The binder covers a patch on the response regulator CheY from Gammaproteobacteria, where a helix lies beside a beta strand. Hydrophobic side chains line the middle of this surface, with polar and positively charged ones around the edge.

Target sequence: MKNALIIDDNAVIREVLRQILMTMDFTRIIDAPNGRLGLQHAIYDQVDVVFLDLELPDIHGISLLSQLKEACTAPVVVITSHSTRENLQQAIQAGAAGFITKPFFGQKIADVLQKLRKRTTNVA

The starting design is a helical minibinder of 89 residues: SSAEEYEEAADRLFNFLMEYKDDDFYAVYRIMNKFDRIIEAAENGEATEEQENAIESILEIIEDYEENGEISPEDSAAAIIDIIDEALQ

The predicted pose of the binder on its target:
């Protein structure tokens, strides 16, 4: 995994996550401050993983998750300040590959990425 | 009132699991699906005595963990899973 897409309207959160990912062998990190730009990048750029905030200014986050799963093959990791039973259930049903509560630490990001990498290396 | 109390118990377990589970959100989801079956039975007046006791025991484990800094969250979660599985047999 070398290319990440970050979809979050909070510039501070995007920068924190960017710095964490740069320590983990990512070489290209694409920022999207809203869902529409995020979806454009998922369609037109090479993306190996998406980090998606559910609280976006333009598109309902679970709806965007479904659209991302149709637009690209990259796993989508939800990052949210609003961790509820309903949000977890909806994210799983829409095909989320991870679910992280804000505030987050580098180790939690690393643990999620390690699990995603194991899934992609398992060729039967 | 009792329906609200059962849903509060489910939310309390969810918050405990999400706070102390490393990155295994599928495990949280599976545990909550099992517990929600007990909650639904209790809300419908169909819970066994063992299922009612399971709800109470789980809340006590969470309370004990919150009040005692020496209790392992992993040990608390393991005990909770065992109680849920036994109550659903």
């Amino acid at each position: 995994m070398k290319n990440a897409l970050i979809i979050d309207d909070n510039a501070v959160i995007r920068e924190v996550l960017r710095q964490i990912l740069m320590t983990m062998d990512f070489t290209r990190i694409i920022d999207a401050p809203n869902g529409r730009l995020g979806l454009q990048h998922a369609i037109y750029d090479q993306v190996d993983v998406v980090f998606l905030d559910l609280e976006l200014p333009d598109i309902h986050g679970i709806s965007l998750l479904s659209q991302l799963k149709e637009a690209c093959t990259a796993p989508v990791v939800v990052i949210t300040s609003h961790s509820t039973r309903e949000n977890l259930q909806q994210a799983i049903q829409a095909g989320a590959a991870g679910f992280i509560t804000k505030p987050f630490f580098g180790q939690k990001i690393a643990d999620v990425l390690q699990k995603l990498r194991k899934r992609t290396t398992n060729v039967a | 009132s009792s329906a609200e109390e059962y849903e509060e118990a489910a939310d309390r377990l969810f918050n405990f699991l999400m706070e102390y589970k490393d990155d295994d959100f599928y495990a949280v989801y599976r545990i909550m699906n099992k517990f929600d079956r007990i909650i639904e039975a209790a809300e419908n007046g169909e819970a066994t005595e063992e299922q009612e006791n399971a709800i109470e025991s789980i809340l006590e484990i969470i309370e004990d963990y919150e009040e005692n800094g020496e209790i392992s969250p992993e040990d608390s979660a393991a005990a909770i899973i065992d109680i849920i599985d036994e109550a659903l047999q």

All structures and binding changes here are computed predictions, not measurements. At the start, the binder's Glu7, Asp11 and Asp36 form salt bridges with target Arg85. Phe14, on the binder's first helix, lies against target Ser83, Thr84, Arg85 and Leu88, while the second helix covers the area around target Leu88, Ile92 and Phe99. Each round mutates the running best and is compared with it.

## Round 1: D23W+D36E

With D23W+D36E, the predicted interaction is essentially undisturbed. Asp23, in a binder loop, pairs with target Lys115 but also sits near the like charge of target Asp111. Tryptophan gives up both the attraction and the repulsion, which may cancel, and only grazes the surface. On the binder's second helix, Glu36 keeps the salt bridge to target Arg85. The starting design remains the running best.

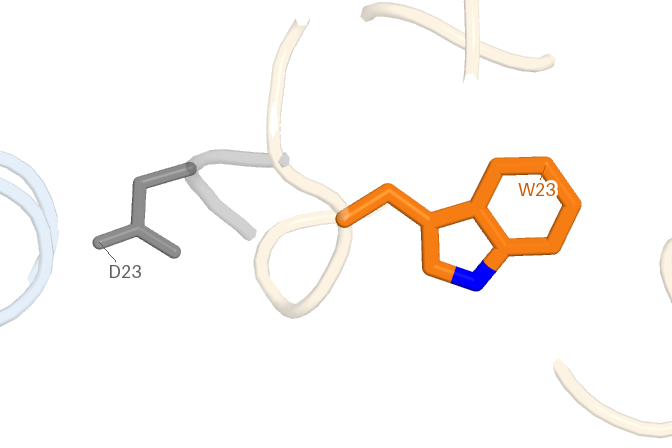
D23W, with the old binder laid onto the new pose; close-ups show old side chains in gray, new ones in orange and target residues in blue, though none is near enough to draw here. Dashes in these pictures mark polar contacts in a single prediction; the discussion ignores those that don't recur across predictions.

## Round 2: M18E+F25I

The computed verdict on M18E+F25I is detrimental. Binder Met18 rests on target Phe99, and binder Phe25 spreads over target Leu88, Ile92, Ala97, Gly98 and Phe99. The variant cannot be placed reliably, so its contacts are unknown. A carboxylate beside a hydrophobic ring is a plausible cost, but the two mutations are not separated. Neither is kept.

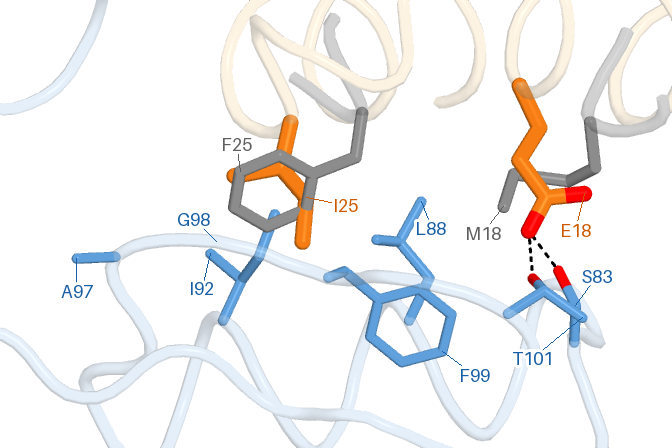
M18E+F25I beside target residues including Leu88, Ile92 and Phe99.

## Round 3: F14Y+F25I+Y65K

F14Y+F25I+Y65K: a better binder, by prediction. Binder Tyr14 keeps the phenylalanine's packing and adds hydrogen bonds to the backbone of target Ser83 and Thr84. Binder Ile25 covers the same patch as before except for target Ala97, and position 65, on the third helix, makes no lasting contact either way. A backbone hydrogen bond appears between binder Asp22 and target Lys108, while binder Met18 leaves target Phe99 and binder Asp23 loses both its attraction and its repulsion.

The tyrosine's hydroxyl is an appealing explanation, though the gain belongs to the set. All three mutations enter the running best.

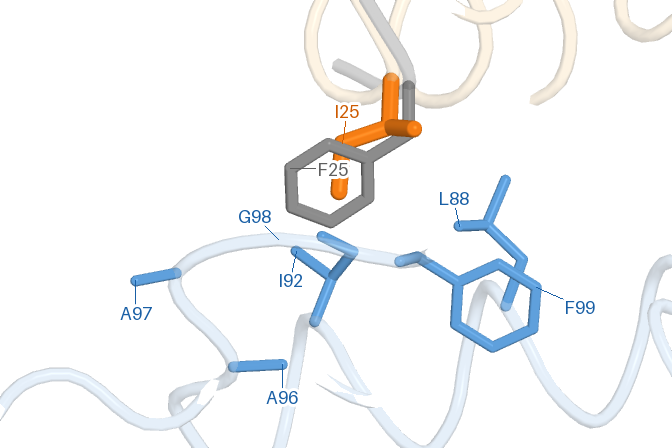
F25I with target Leu88, Ile92 and the stretch from Ala96 to Phe99.

## Round 4: E7N+Y14L+D36E

Following E7N+Y14L+D36E, predicted binding to the target is sharply reduced. All three binder positions touch target Arg85 in the running best. Asparagine removes a charge, leucine removes a ring and its hydroxyl, and glutamate lengthens an acidic side chain. No dependable arrangement of the complex emerges to show which matters most, and the set is dropped.

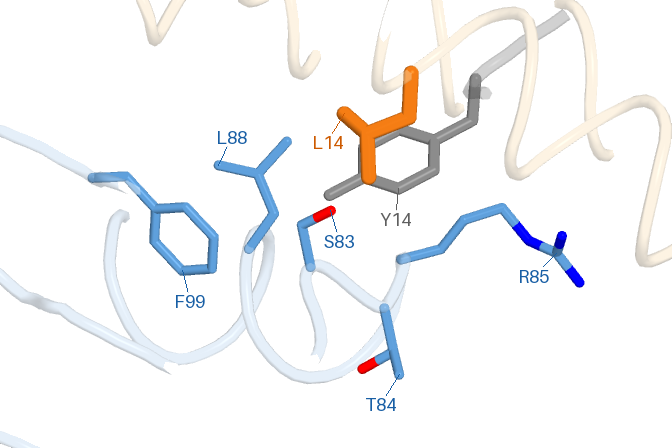
Y14L with target Ser83, Thr84, Arg85, Leu88 and Phe99.

## Round 5: Y14W

Y14W raises a flag: a large predicted loss of affinity. Tryptophan is still aromatic, but it is bulkier and lacks the hydroxyl with which binder Tyr14 can bond to the backbone of target Ser83 and Thr84. The site probably suits a single six-membered ring, although the variant's placement is too uncertain to confirm a poor fit. Tyrosine stays.

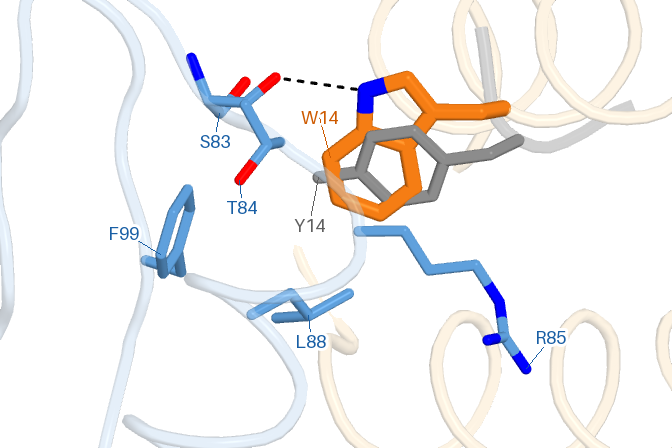
Y14W beside target Ser83 to Arg85, Leu88 and Phe99.

## Round 6: I25V+Y26F

As I read the prediction, I25V+Y26F is a large gain for binding. On the binder's second helix, the smaller Val25 keeps target Phe99 but lets go of Leu88, Ile92 and Gly98. Binder Phe26 loses the tyrosine's hydrogen bond to the backbone of target Ala96, stays against Ile92 and picks up Ala97. A salt bridge between binder Asp22 and target Lys108 also goes.

These contacts alone do not explain so large a gain. Perhaps a smaller neighbour and a less polar ring let the helix settle more comfortably. Both mutations join the running best.

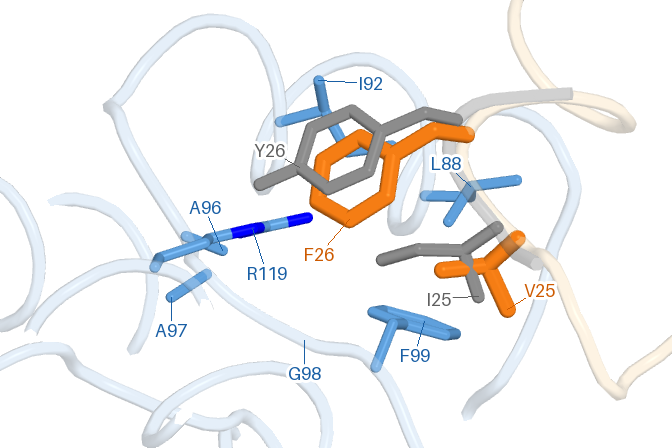
I25V+Y26F among target residues including Leu88, Ile92, Ala96, Ala97 and Phe99.

## Round 7: E7N+Y14L+D36E

Due to E7N+Y14L+D36E, now made on the new running best, the modelled interaction is severely undermined. Once more the binder has no trustworthy placement. The changes at positions 25 and 26 apparently cannot offset disturbing the residues gathered around target Arg85, and the running best is unchanged.

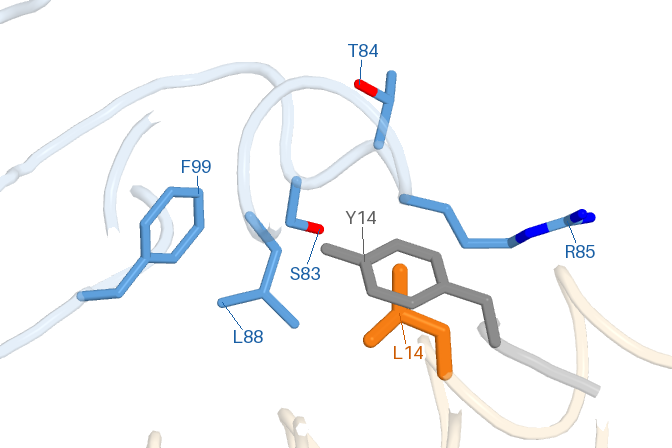
Y14L near target Ser83, Thr84, Arg85 and Leu88.

## Round 8: Y14L+F26E+D36E

For Y14L+F26E+D36E, the predicted verdict is strongly detrimental. Besides losing Tyr14, the binder trades the ring lying on target Ile92 and Ala97 for a charge, which would be costly to bury there. D36E seems the mildest of the three, since it preserves its salt bridge in round 1, but there is no reliable structure with which to apportion the loss. None is carried forward.

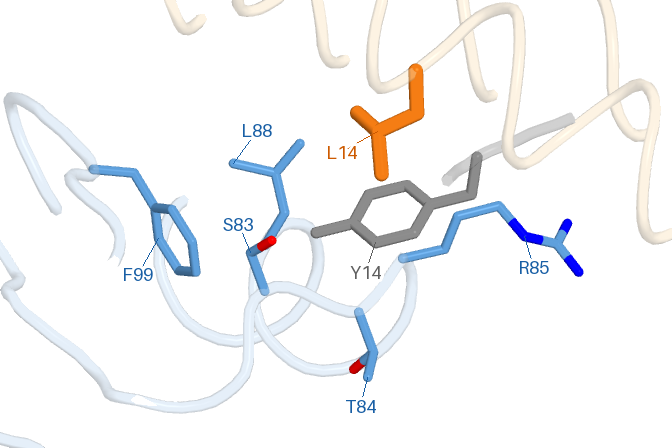
Y14L, one of this round's mutations, with target Ser83 to Arg85, Leu88 and Phe99.

## Round 9: Y14L

Y14L on its own: a far worse binder in the prediction. Leucine still touches target Thr84 and Arg85, but it misses Ser83 and Leu88 and cannot make the tyrosine's hydrogen bonds. Binder Met32 gains contact with target Arg85, while binder Val28 and Tyr29 lose target Leu88 and Gln93, respectively. Hydrophobicity alone seems insufficient at position 14, and this mutation could account for much of the loss in rounds 4, 7 and 8. It is discarded.

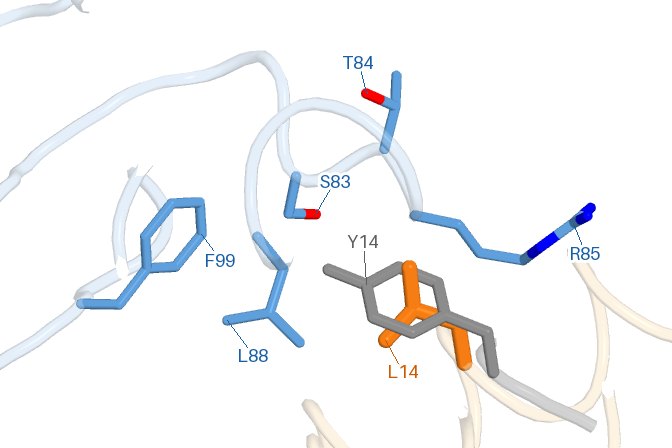
The single mutation Y14L with target Ser83, Thr84, Arg85 and Leu88.

## Round 10: M32I

Following M32I, computed binding to the target is enhanced. Met32, on the binder's second helix, only brushes target Arg85, whereas isoleucine sits against both Arg85 and Gln89. Its branched, less flexible side chain may give their long stems a firmer surface to rest on. Elsewhere, binder Asp22 regains its salt bridge to target Lys108, binder Val25 reaches target Leu88, and binder Asp36 adds a hydrogen bond to target Gln89. This variant becomes the running best.

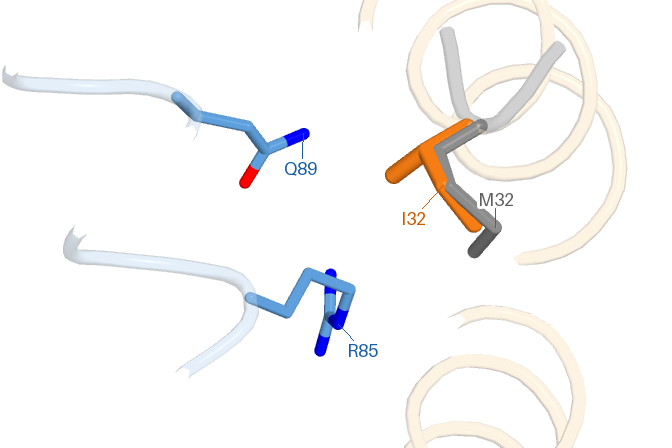
M32I with target Arg85 and Gln89.

## Round 11: Y14L

The flag on Y14L, this time alongside Ile32, is a large expected loss of affinity. Leucine again holds only target Thr84 and Arg85, and the binder's Val25 and Val28 both come away from target Leu88. A new backbone hydrogen bond between binder Glu7 and target Arg85 does not compensate. Tyr14, which is retained, may therefore help seat the second helix as well as its own.

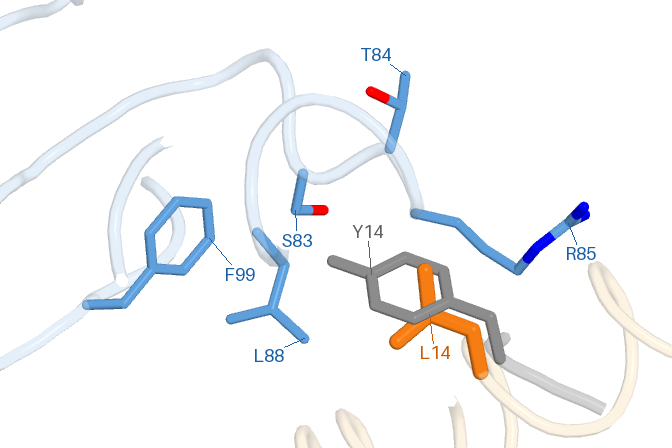
Y14L next to target Ser83, Thr84, Arg85, Leu88 and Phe99.

## Round 12: F26V

The way I see it, F26V is a predicted loss for binding. Binder Phe26 reaches target Ile92 and Ala97, while valine makes no persistent contact, probably because it is too short. Binder Val28 also loses target Leu88. The binder's Met18, Asp24 and Val25 find new partners in target Leu88, Lys115 and Ile92, respectively, so added contacts need not mean a better design. Phe26 stays.

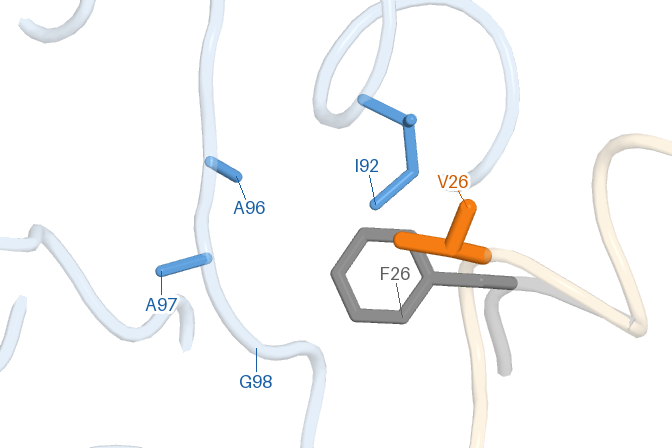
F26V with target Ile92, Ala96, Ala97 and Gly98.

## Round 13: E7L

Due to E7L, the predicted interaction is undermined. Glu7, on the binder's first helix, forms a salt bridge with target Arg85, which leucine merely skims. Target Leu88 meanwhile exchanges binder Val28 for Met18 and Tyr29. The lost charge pair is the likeliest cause, suggesting that Glu7 contributes even with binder Asp11 and Asp36 present. The running best keeps its glutamate.

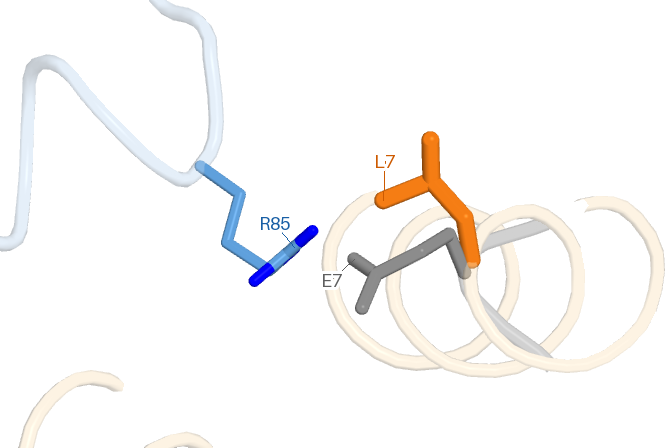
E7L beside target Arg85.

## Round 14: V25N+Y29F+I32T

The modelled verdict on V25N+Y29F+I32T is heavily detrimental. In the running best, binder Val25 touches target Leu88 and Phe99, binder Tyr29 lies along target Gln89, Ile92 and Gln93, and binder Ile32 meets target Arg85 and Gln89. Asparagine and threonine make this face of the helix more polar, which may weaken its packing, while phenylalanine removes a hydroxyl. The variant finds no convincing position, and the individual effects are unresolved. All three are dropped.

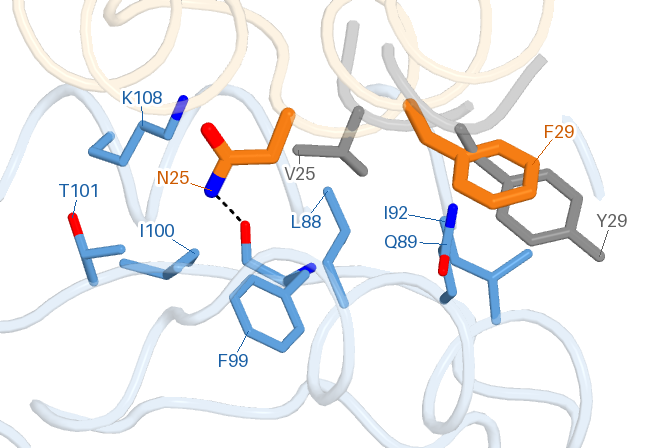
V25N+Y29F with target residues including Leu88, Gln89, Ile92 and Phe99.

## Round 15: A10W+M18Y+D36E

A10W+M18Y+D36E: a much worse binder, as computed. Binder Ala10 is tucked against target Arg85, binder Met18 lightly touches target Phe99 and Thr101, and binder Asp36 bonds to target Arg85 and Gln89. Two large aromatics may crowd the first helix off the surface, and a longer acid may fit its partners less well. Without a dependable structure these remain guesses. The running best stands.

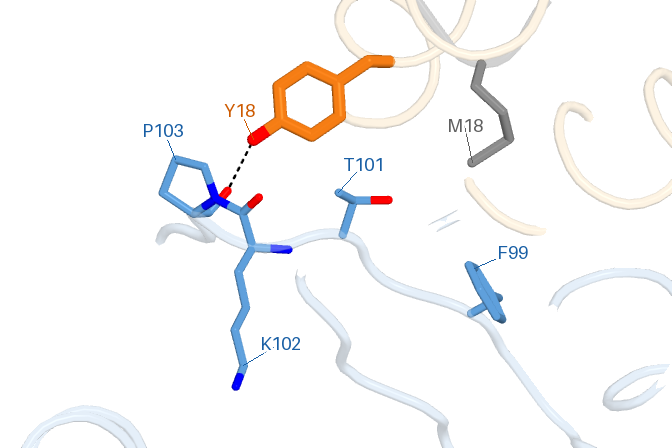
M18Y with target Phe99, Thr101, Lys102 and Pro103.

## Round 16: Y14E+D36I

Following Y14E+D36I, expected binding is greatly reduced. Glutamate at binder position 14 offers a negative charge near target Arg85 but gives up the ring's broad packing. Isoleucine at position 36 can form neither the salt bridge to that arginine nor the hydrogen bond to target Gln89. Either loss could matter, and the new contacts cannot be read with confidence. Neither mutation is kept.

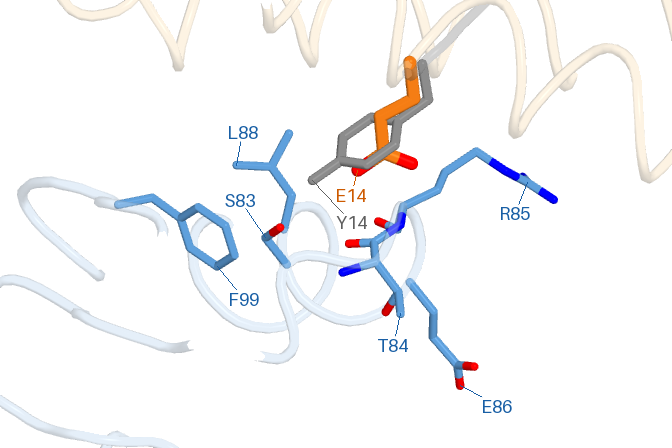
Y14E, with the variant laid onto the earlier design's pose, beside target Ser83 to Glu86, Leu88 and Phe99.

## Round 17: Y29R

Y29R is flagged for a large predicted drop in affinity. Binder Tyr29 spans Gln89, Ile92 and Gln93 on the target helix, and arginine retains only Ile92. Binder Tyr14 also shifts its hydrogen bond from the backbone of target Ser83 to the side chain. A flexible, charged residue probably replaces the flat ring poorly, and the tyrosine is kept.

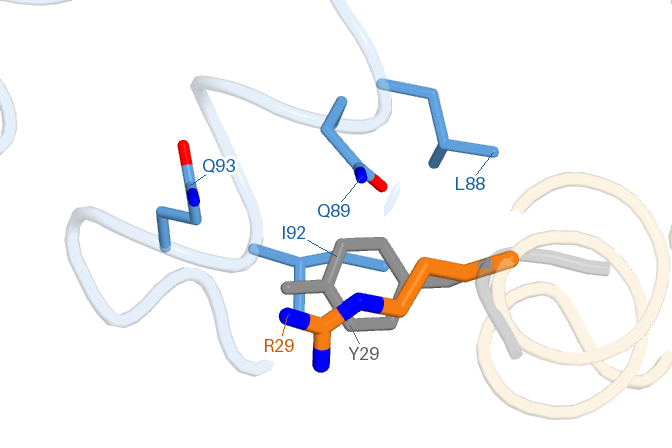
Y29R with target Leu88, Gln89, Ile92 and Gln93.

## What the target wants

The best design overall comes from round 10 and is predicted to bind far better than the start, with a confidently modelled interface. It carries F14Y+F25V+Y26F+M32I+Y65K.

Final sequence: SSAEEYEEAADRLYNFLMEYKDDDVFAVYRIINKFDRIIEAAENGEATEEQENAIESILEIIEDKEENGEISPEDSAAAIIDIIDEALQ

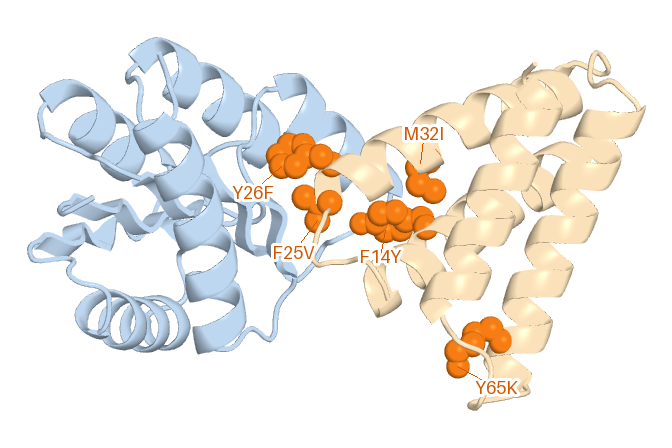
The final complex, with the target in pale blue, the binder in pale orange and side chains that differ from the start as orange spheres.

The predictions favor a binder that surrounds target Arg85 with acids at positions 7, 11 and 36 and nonpolar support from Ala10 and Ile32. At binder position 14 they favor tyrosine, whose ring reaches target Leu88 while its hydroxyl bonds to the backbone of Ser83 and Thr84. Along the binder's second helix, they favor small hydrophobic residues at 25 and 28 over target Leu88 and Phe99, with phenylalanine at 26 and tyrosine at 29 against target Ile92. At the rim, the binder's Asn33 and Asp36 bond to target Gln89, and its Asp22 and Asp23 to target Lys108 and Lys115.

The clearest things to avoid, each predicted from a single mutation of the binder, are leucine or tryptophan at 14, arginine at 29, valine at 26 and leucine in place of the acid at 7. Polar replacements at 18, 25, 26 and 32, bulky rings at 10 and 18, and removal of the acid at 36 also look unfavorable, though that evidence comes only from combined mutations.